User: A methionine sits among the strands of a site on LptC, the lipopolysaccharide export system protein. I have an 83-residue minibinder for that site.

Target: MNQFRWTSLVPLITMAALAGVTYWLLQATRPHQDEGLIKPKQHTPDYFADNFSVSELDQSGSTQYRLTAANLVHYEDDEVSDLIRPAMRAFQPAKPVVTATGDTGKVNGDVSIVDLYGNARIVREAGGGDPRMQADSSHFRVLVNDDVIETEKPVKLQRGQSIMTASGMNYNNVTRVIQLFGNVRGAIAPADSGGSQ

Starting binder: DELIEFEADDDGNLTMRFFYYPVHDDDDGEDGEGEISVNIKGMSDKEKEETIEKILKILKKNGAKKDPDLIDQLRFLFYTIHL

Computed backbone of the complex, before any changes:
């Protein structure tokens, strides 16, 4: 009587059968996707937004940057979004906000690159020891993680009362250094109306 | 009050035109104008500061007053133009 009884195997066999049936049901009821066909990703819009806004916070919970647009269209294949009337704002403690705008733009999926097209403009109001700065071009690229704005297109820079033109520009918002490249011309006015002797 | 017009080429030649108005007790003011050209390609920060001092000495000898704004204008030029 105390030998291996076939009844002591029933629990194991039952569990195996249930696992097998469960697996078979998962396979049989799985929605058929045509896994034998590979469909290339299409450059088609998959969603859109009106009055778009996104903000990124730093580790302290303060706003680091904000991107807005009147309209956004997102594409699945490259995760790039097309923007209408984009505005990019960069924030630093105790310094003026830097705003970059354009008629249209593109933003990549992780918001690390923002391209601004058409009447593209950078404005930094006076403050933090720097005069007001405005730059105008047909295109600006914002490198969000580096806090850099650049162009390889003709640019007009107005800094305080000074006016300059060049074939390209790089603005580093970490250092507040402006660099102009190619055919640099202009007129530099006295530093300013408000202050120095 | 002092305006600096400038042009830089890709070879590093910076041409500057200075326009200034000497202060007089008389009623006759006379406008001053000068042009200085320098090659800035490859200048170190030390060389930039030395060149700025030379430019200021030249301008002082030609009747321009020494002006903190002028120093700041020249520094802005020398440190903004990238080659």
């Amino acid at each position: 009587m105390n030998q291996f009884r076939w009844t002591s195997l029933v629990p194991l066999i039952t569990m195996a059968a249930l696992a097998g049936v469960t697996y078979w049901l998962l396979q049989a009821t799985r929605p058929h996707q045509d896994e034998g066909l590979i469909k290339p990703k299409q450059h088609t819009p998959d969603y859109f937004a009106d009055n778009f806004s996104v903000s990124e916070l730093d580790q302290s919970g303060s706003t680091q940057y904000r991107l807005t647009a009147a309209n956004l269209v997102h594409y699945e294949d490259d995760e790039v979004s097309d923007l209408i009337r984009p505005a990019m704002r960069a924030f630093q403690p105790a310094k003026p906000v830097v705003t970059a705008t354009g008629d249209t733009g593109k933003v990549n999926g992780d918001v690390s690159i923002v391209d601004l097209y058409g009447n593209a403009r950078i404005v930094r109001e006076a403050g933090g020891g720097d005069p007001r700065m405005q730059a105008d071009s047909s295109h600006f690229r914002v490198l969000v993680n580096d806090d850099v704005i650049e162009t390889e297109k003709p640019v007009k820079l107005q800094r305080g009362q000074s006016i300059m033109t060049a074939s390209g520009m790089n603005y580093n918002n970490v250092t507040r250094v402006i660099q102009l490249f190619g055919n640099v011309r202009g007129a530099i006015a006295p530093a300013d109306s408000g202050g120095s002797q | 009050d002092e305006l600096i017009e400038f042009e830089a080429d890709d070879d590093g030649n910076l041409t500057m035109r200075f326009f200034y108005y000497p202060v007089h007790d008389d009623d006759d003011g006379e406008d001053g104008e000068g042009e200085i050209s320098v090659n800035i390609k490859g200048m170190s920060d030390k060389e930039k500061e030395e060149t700025i001092e030379k430019i200021l000495k030249i301008l002082k000898k030609n009747g321009a007053k020494k002006d903190p704004d002028l120093i700041d204008q020249l520094r802005f030029l020398f440190y903004t133009i990238h080659l």

How are substitutions judged?

Advisor: Every structure and outcome here is a computed prediction, with nothing measured in a lab. Each round alters the parent, meaning the best binder so far. Residues numbered above 100 belong to the target, and all others mentioned belong to the binder.

User: What comes of methionine in place of Ile4, glutamate in place of Phe6 and glutamine in place of His82?

Advisor: The set is computed to be strongly unfavorable, with no reliable placement on LptC. In the parent, Ile4 and Phe6 pair their backbones with a target strand, and His82 bonds to Leu180. Phe6 also rests against Met164, Val184 and Ile188, so a charge there is a likely culprit, though not an isolated one.

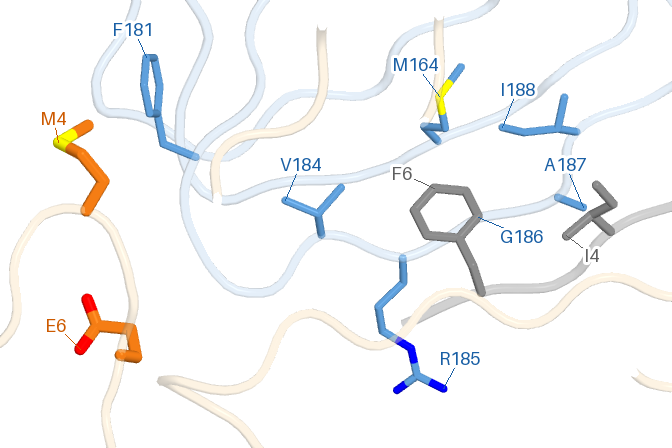
Glutamate in place of Phe6 and methionine in place of Ile4, overlaid on the parent's pose, with old side chains gray, new ones orange and target residues, including Met164 and Ile188, blue. Only one of the repeated predictions is pictured each time, with dashes for its possible hydrogen bonds; some don't hold up in repeat predictions, and the text doesn't count them.

User: And valine in place of Leu77, with proline in place of His82?

Advisor: That pair is computed to be unfavorable, and its docking is uncertain. Leu77, on the second helix, only grazes target Ile188. Proline lacks an amide hydrogen and restricts the chain, so it may disturb the backbone bond between position 82 and Leu180.

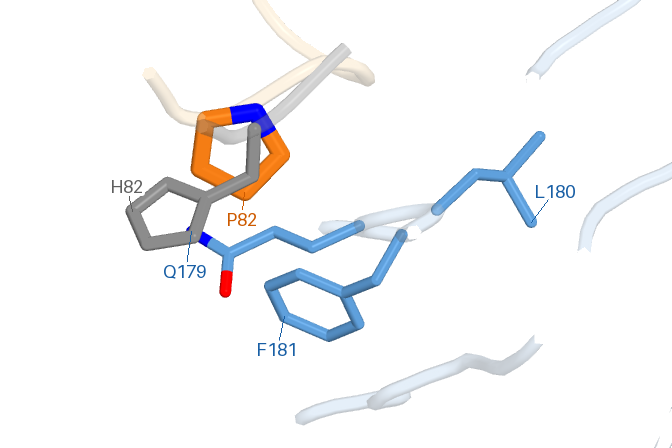
Proline in place of His82, beside target Gln179, Leu180 and Phe181.

User: What about glutamine in place of Leu77 alone?

Advisor: It is computed to be unfavorable, leaving no dependable pose. Although the leucine's contact with Ile188 is marginal, a polar amide may sit poorly between the helix and that greasy target surface.

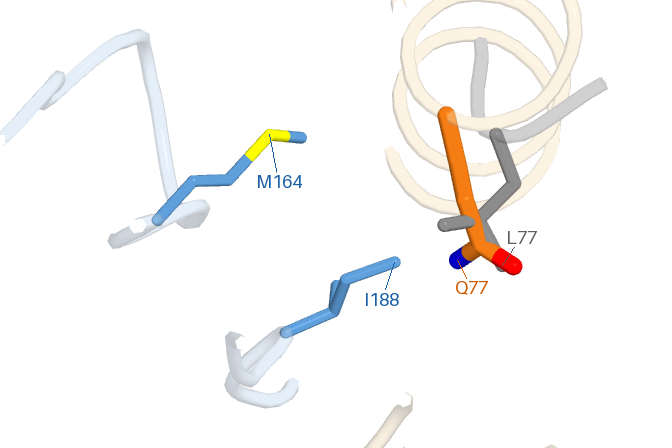
Glutamine in place of Leu77, near target Met164 and Ile188.

User: How do valine in place of Ile4 and aspartate in place of Glu5 fare?

Advisor: They are computed to be very unfavorable, and the binder cannot be placed with confidence. Ile4 bonds to target Ile188 through its backbone, while Glu5 hardly reaches LptC. Aspartate's poor fit to strands might weaken the pairing, but the contacts don't settle it.

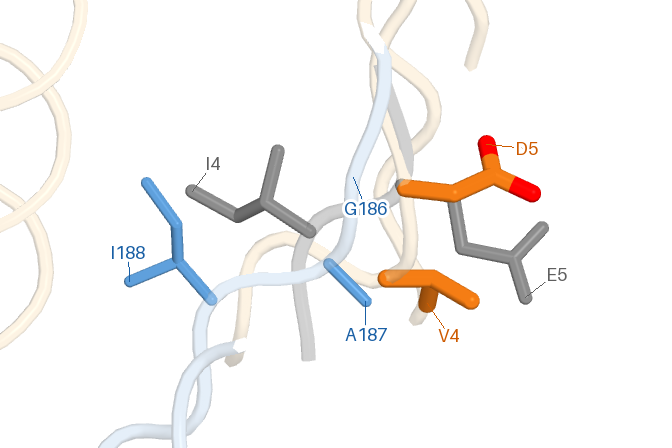
Valine in place of Ile4 and aspartate in place of Glu5, along target Gly186, Ala187 and Ile188.

User: Proline in place of Glu2, with valine in place of Ile81?

Advisor: This round is computed to be favorable, and both substitutions enter the parent. Glu2 only skims LptC, whereas proline lies against Ala187 and may stiffen the lead-in to the first strand. Valine keeps the loop's hydrophobic contact with Val184. Leu3 loses Ala189 and Gln73 loses Pro190, and neither substitution can be credited alone.

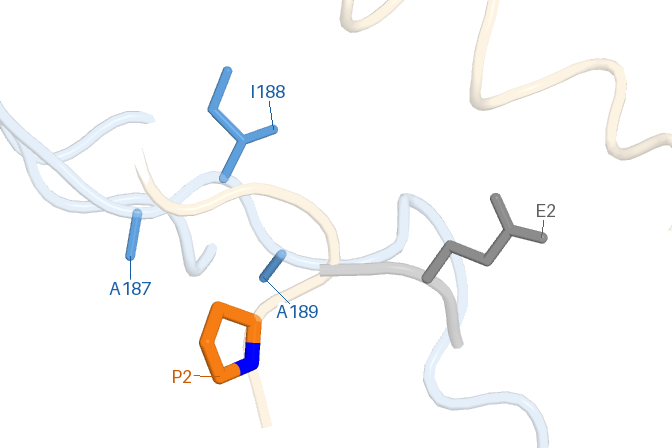
Proline in place of Glu2, near target Ala187, Ile188 and Ala189, with the old binder overlaid on the new pose.

User: What happens with tyrosine in place of Phe76 and glutamine in place of Tyr79?

Advisor: The effect is computed to be about neutral, so the parent stays. On the helix, Tyr76 keeps target Arg159 but gives up Met164, while Gln79 picks up Val177. Ile4 gains packing against Ile188 as Gln73 loses its hydrogen bond to Ala189. These trades may cancel.

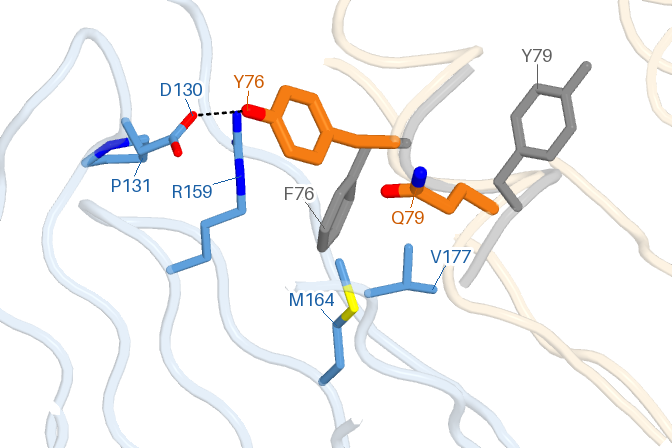
Tyrosine in place of Phe76 and glutamine in place of Tyr79, with target Arg159, Met164 and Val177.

User: And serine in place of Asp1?

Advisor: That is computed to be highly favorable and is carried forward. The aspartate merely brushes target Ala189 and Pro190, but serine hydrogen-bonds to the backbone of Ala191. The small polar residue probably fastens the binder's tip to this target loop.

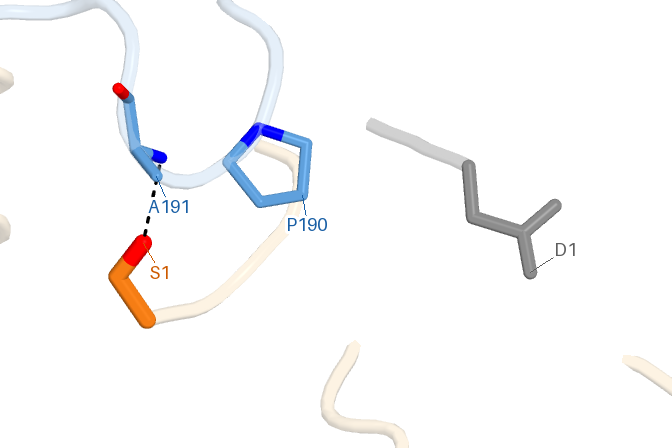
Serine in place of Asp1, by target Pro190 and Ala191, with the old binder overlaid on the new pose.

User: What about isoleucine in place of Ser1 and tryptophan in place of His82?

Advisor: Together they are computed to be strongly unfavorable. Isoleucine drops the bond to target Ala191. Tryptophan retains histidine's contacts and adds Phe181, so suspicion falls on position 1, though the bulkier ring is not cleared.

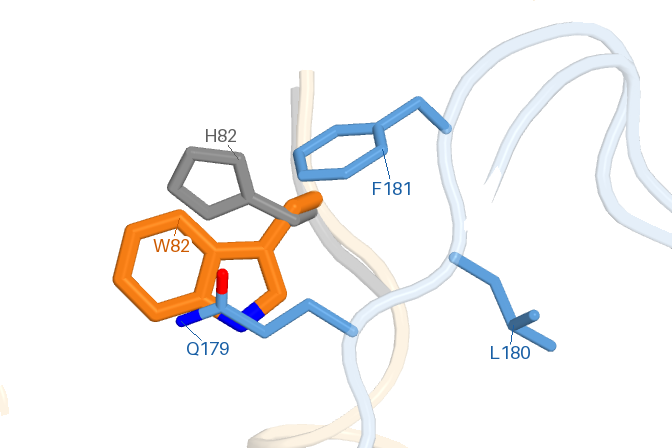
Tryptophan in place of His82, beside target Gln179, Leu180 and Phe181.

User: Isoleucine in place of Asp31?

Advisor: It is computed to make essentially no difference and is not kept. Neither side chain at this loop position has a stable contact with LptC.

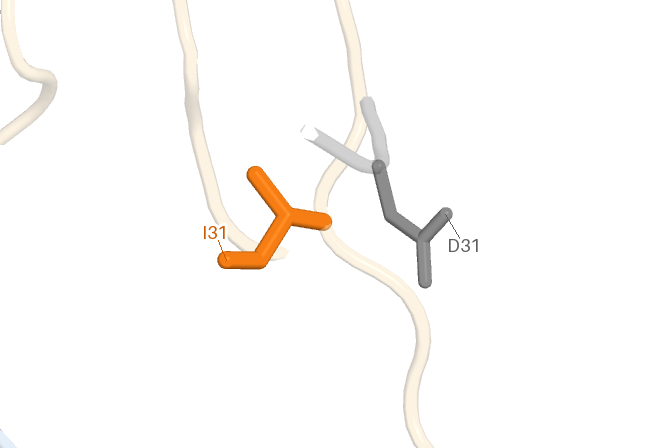
Isoleucine in place of Asp31, with no target residue close enough to draw.

User: How about histidine in place of Phe6, asparagine in place of Asp72 and aspartate in place of Leu77?

Advisor: This trio is computed to be very unfavorable, and no trustworthy pose emerges. In this parent, Phe6 and Leu77 both press on target Ile188, while Asp72 has no lasting contact. Making both hydrophobic residues polar probably spoils the middle of the interface, consistent with earlier rounds.

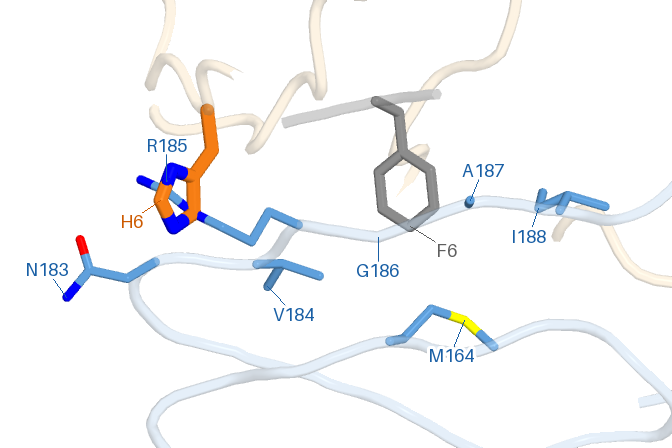
Histidine in place of Phe6, overlaid on the parent's pose near target Met164, Val184 and Ile188.

User: What does lysine in place of Gly32 do?

Advisor: Lysine is computed to be unfavorable there. Neither residue engages LptC from this spot in the third strand, so contacts offer no explanation. Glycine may suit the binder's own fold.

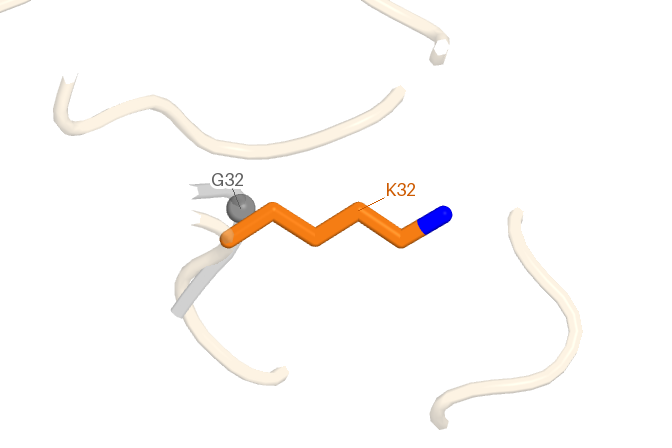
Lysine in place of Gly32, with no target residue in drawing range.

User: And glycine in place of Asp10, with serine in place of Thr80?

Advisor: The combination is computed to be strongly unfavorable. Asp10, in a loop, scarcely meets LptC, but Thr80 nestles against Ile178 and Leu180 and makes a backbone bond to the latter. Serine loses that grip, perhaps for want of threonine's methyl group. The binder shifts, gaining a salt bridge from Asp72 to target Arg159 and extra Phe76 packing, while Phe6 leaves Val184 and Gln73 loses its bond to Ala189.

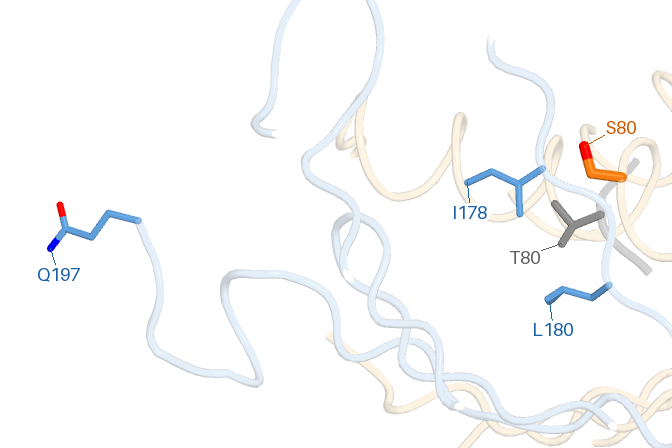
Serine in place of Thr80, near target Ile178 and Leu180.

User: What of valine in place of Lys66, aspartate in place of Pro68 and valine in place of Leu83?

Advisor: These are computed to be favorable, and all three join the parent. None holds a contact with LptC before or after, so the interface doesn't explain the gain. Aspartate near the start of the second helix might stabilize it, but either loop substitution could also contribute.

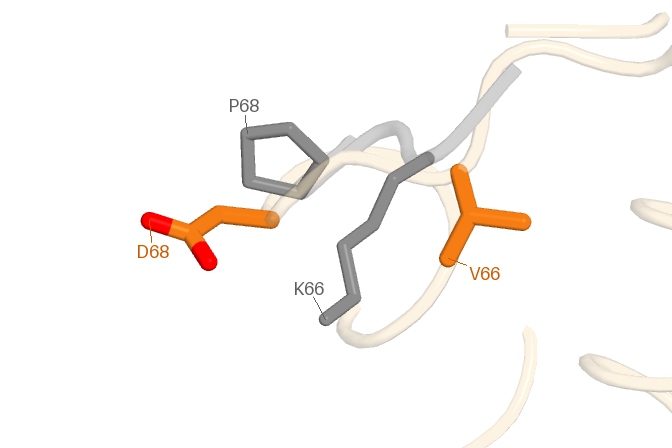
Aspartate in place of Pro68 and valine in place of Lys66, with no target residue near enough to show.

User: How does lysine in place of Gly32 fare in this parent?

Advisor: Again it is computed to be unfavorable. Position 32 still has no steady partner, yet the pose moves. New contacts include Asp72 with target Arg159 and Gln73 with Ser162, while the Ser1 bond to Ala191, the Gln73 bond to Ala189 and Phe6's packing on Val184 disappear. The effect seems indirect.

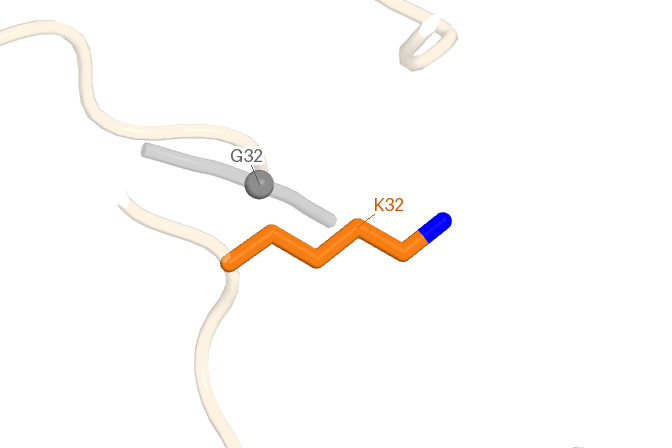
Lysine in place of Gly32, too far from the target for any of its residues to appear.

User: Valine in place of Pro2, glutamine in place of Phe76 and methionine in place of Thr80?

Advisor: The result is computed to be unfavorable. Gln76 hydrogen-bonds to target Arg159 but leaves Met164, which Met80 reaches while keeping threonine's contacts. Position 2 makes little contact either way. Ser1 and Asp69 both lose Ala191, and Leu3 slips from Pro190 to Ala189, so a looser hold on that target loop may outweigh the gains.

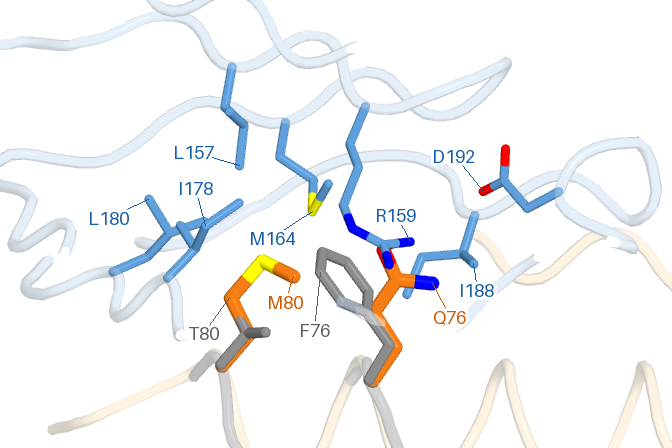
Methionine in place of Thr80 and glutamine in place of Phe76, with target Arg159, Met164, Ile178 and Leu180.

User: What about tyrosine in place of Leu3 and leucine in place of Glu7?

Advisor: This pair on the first strand is computed to be unfavorable. Tyrosine extends beyond target Pro190 to Ala187 and Ala189. Leucine still lies against Arg185 but cannot form glutamate's salt bridge. That loss may matter, as may the binder's lost contacts with Ala191 and Phe6's departure from Val184.

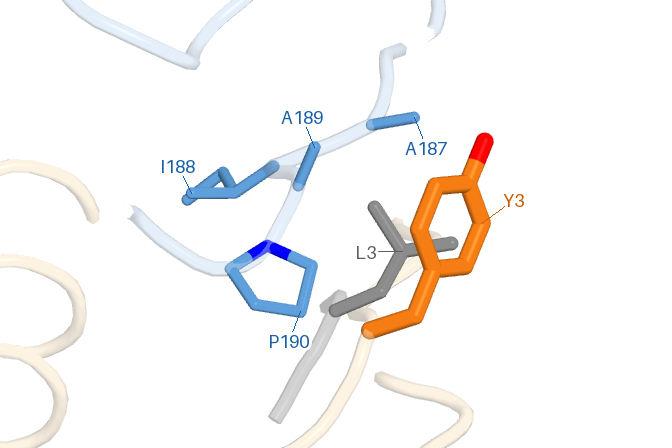
Tyrosine in place of Leu3, along target Ala187 through Pro190.

User: And methionine in place of Leu3, with proline in place of Phe76?

Advisor: They are computed to be highly unfavorable. Methionine preserves the contact with target Pro190, but proline loses Met164 and hardly reaches Arg159. It probably also distorts the helix, where Gln73 loses its bond to Ala189.

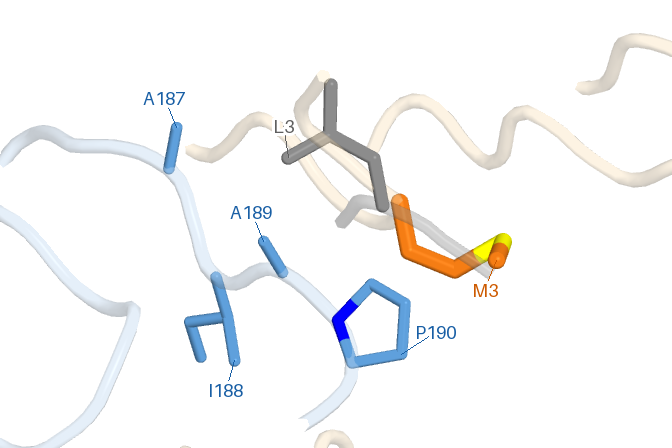
Methionine in place of Leu3, beside target Ala187 through Pro190.

User: What follows from tyrosine in place of Leu3, asparagine in place of Glu5 and phenylalanine in place of Gln73?

Advisor: That set is computed to be very unfavorable. Phe73 touches target Ser162 and Ile188, but its ring cannot replace glutamine's hydrogen bond to Ala189. Tyr3 spreads over Ala187 through Pro190, and position 5 stays peripheral. Ser1 loses Ala191, and Phe6 loses Val184 and Ile188, suggesting that the added rings crowd out existing contacts.

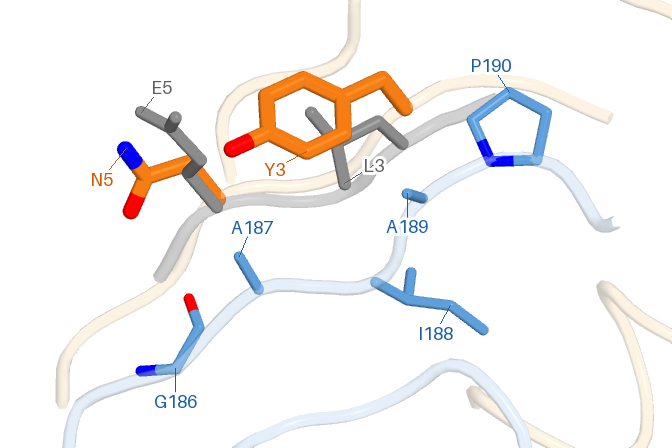
Tyrosine in place of Leu3 and asparagine in place of Glu5, along target Gly186 through Pro190.

User: Which design ranks best overall?

Advisor: The one carrying Ser1, Pro2, Val66, Asp68, Val81 and Val83, which is computed to be far more favorable than the start and has a confidently predicted interface.

Final binder: SPLIEFEADDDGNLTMRFFYYPVHDDDDGEDGEGEISVNIKGMSDKEKEETIEKILKILKKNGAKVDDDLIDQLRFLFYTVHV

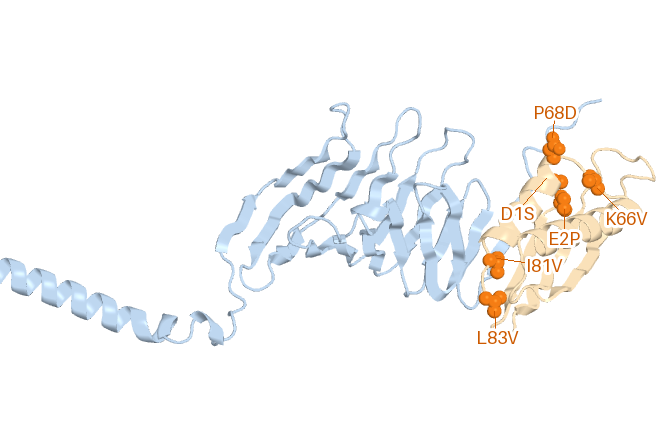
The whole final complex, with LptC pale blue, the binder pale orange and side chains that differ from the start as orange spheres.

User: So what does LptC want from a binder?

Advisor: The predictions favor a binder strand whose backbone at positions 4, 6 and 8 pairs with target Ile188, Gly186 and Val184. Along it, they favor a hydrophobic ring at 6, over Met164, and an acidic residue at 7, facing Arg185. A small polar residue at 1 suits the backbone of Ala191.

On the helix, they favor glutamine at 73 for Ala189, an aromatic ring at 76 against Arg159, leucine at 77 by Ile188, and threonine at 80 against Ile178 and Leu180. Just beyond, Val81 covers Val184 and His82 bonds to the backbone of Leu180.

They disfavor polar residues at 6 and 77, proline at 76 and 82, lysine at 32, and added bulk that displaces hydrogen bonds to the target loop, although most of these lessons are inferred from substitutions made together.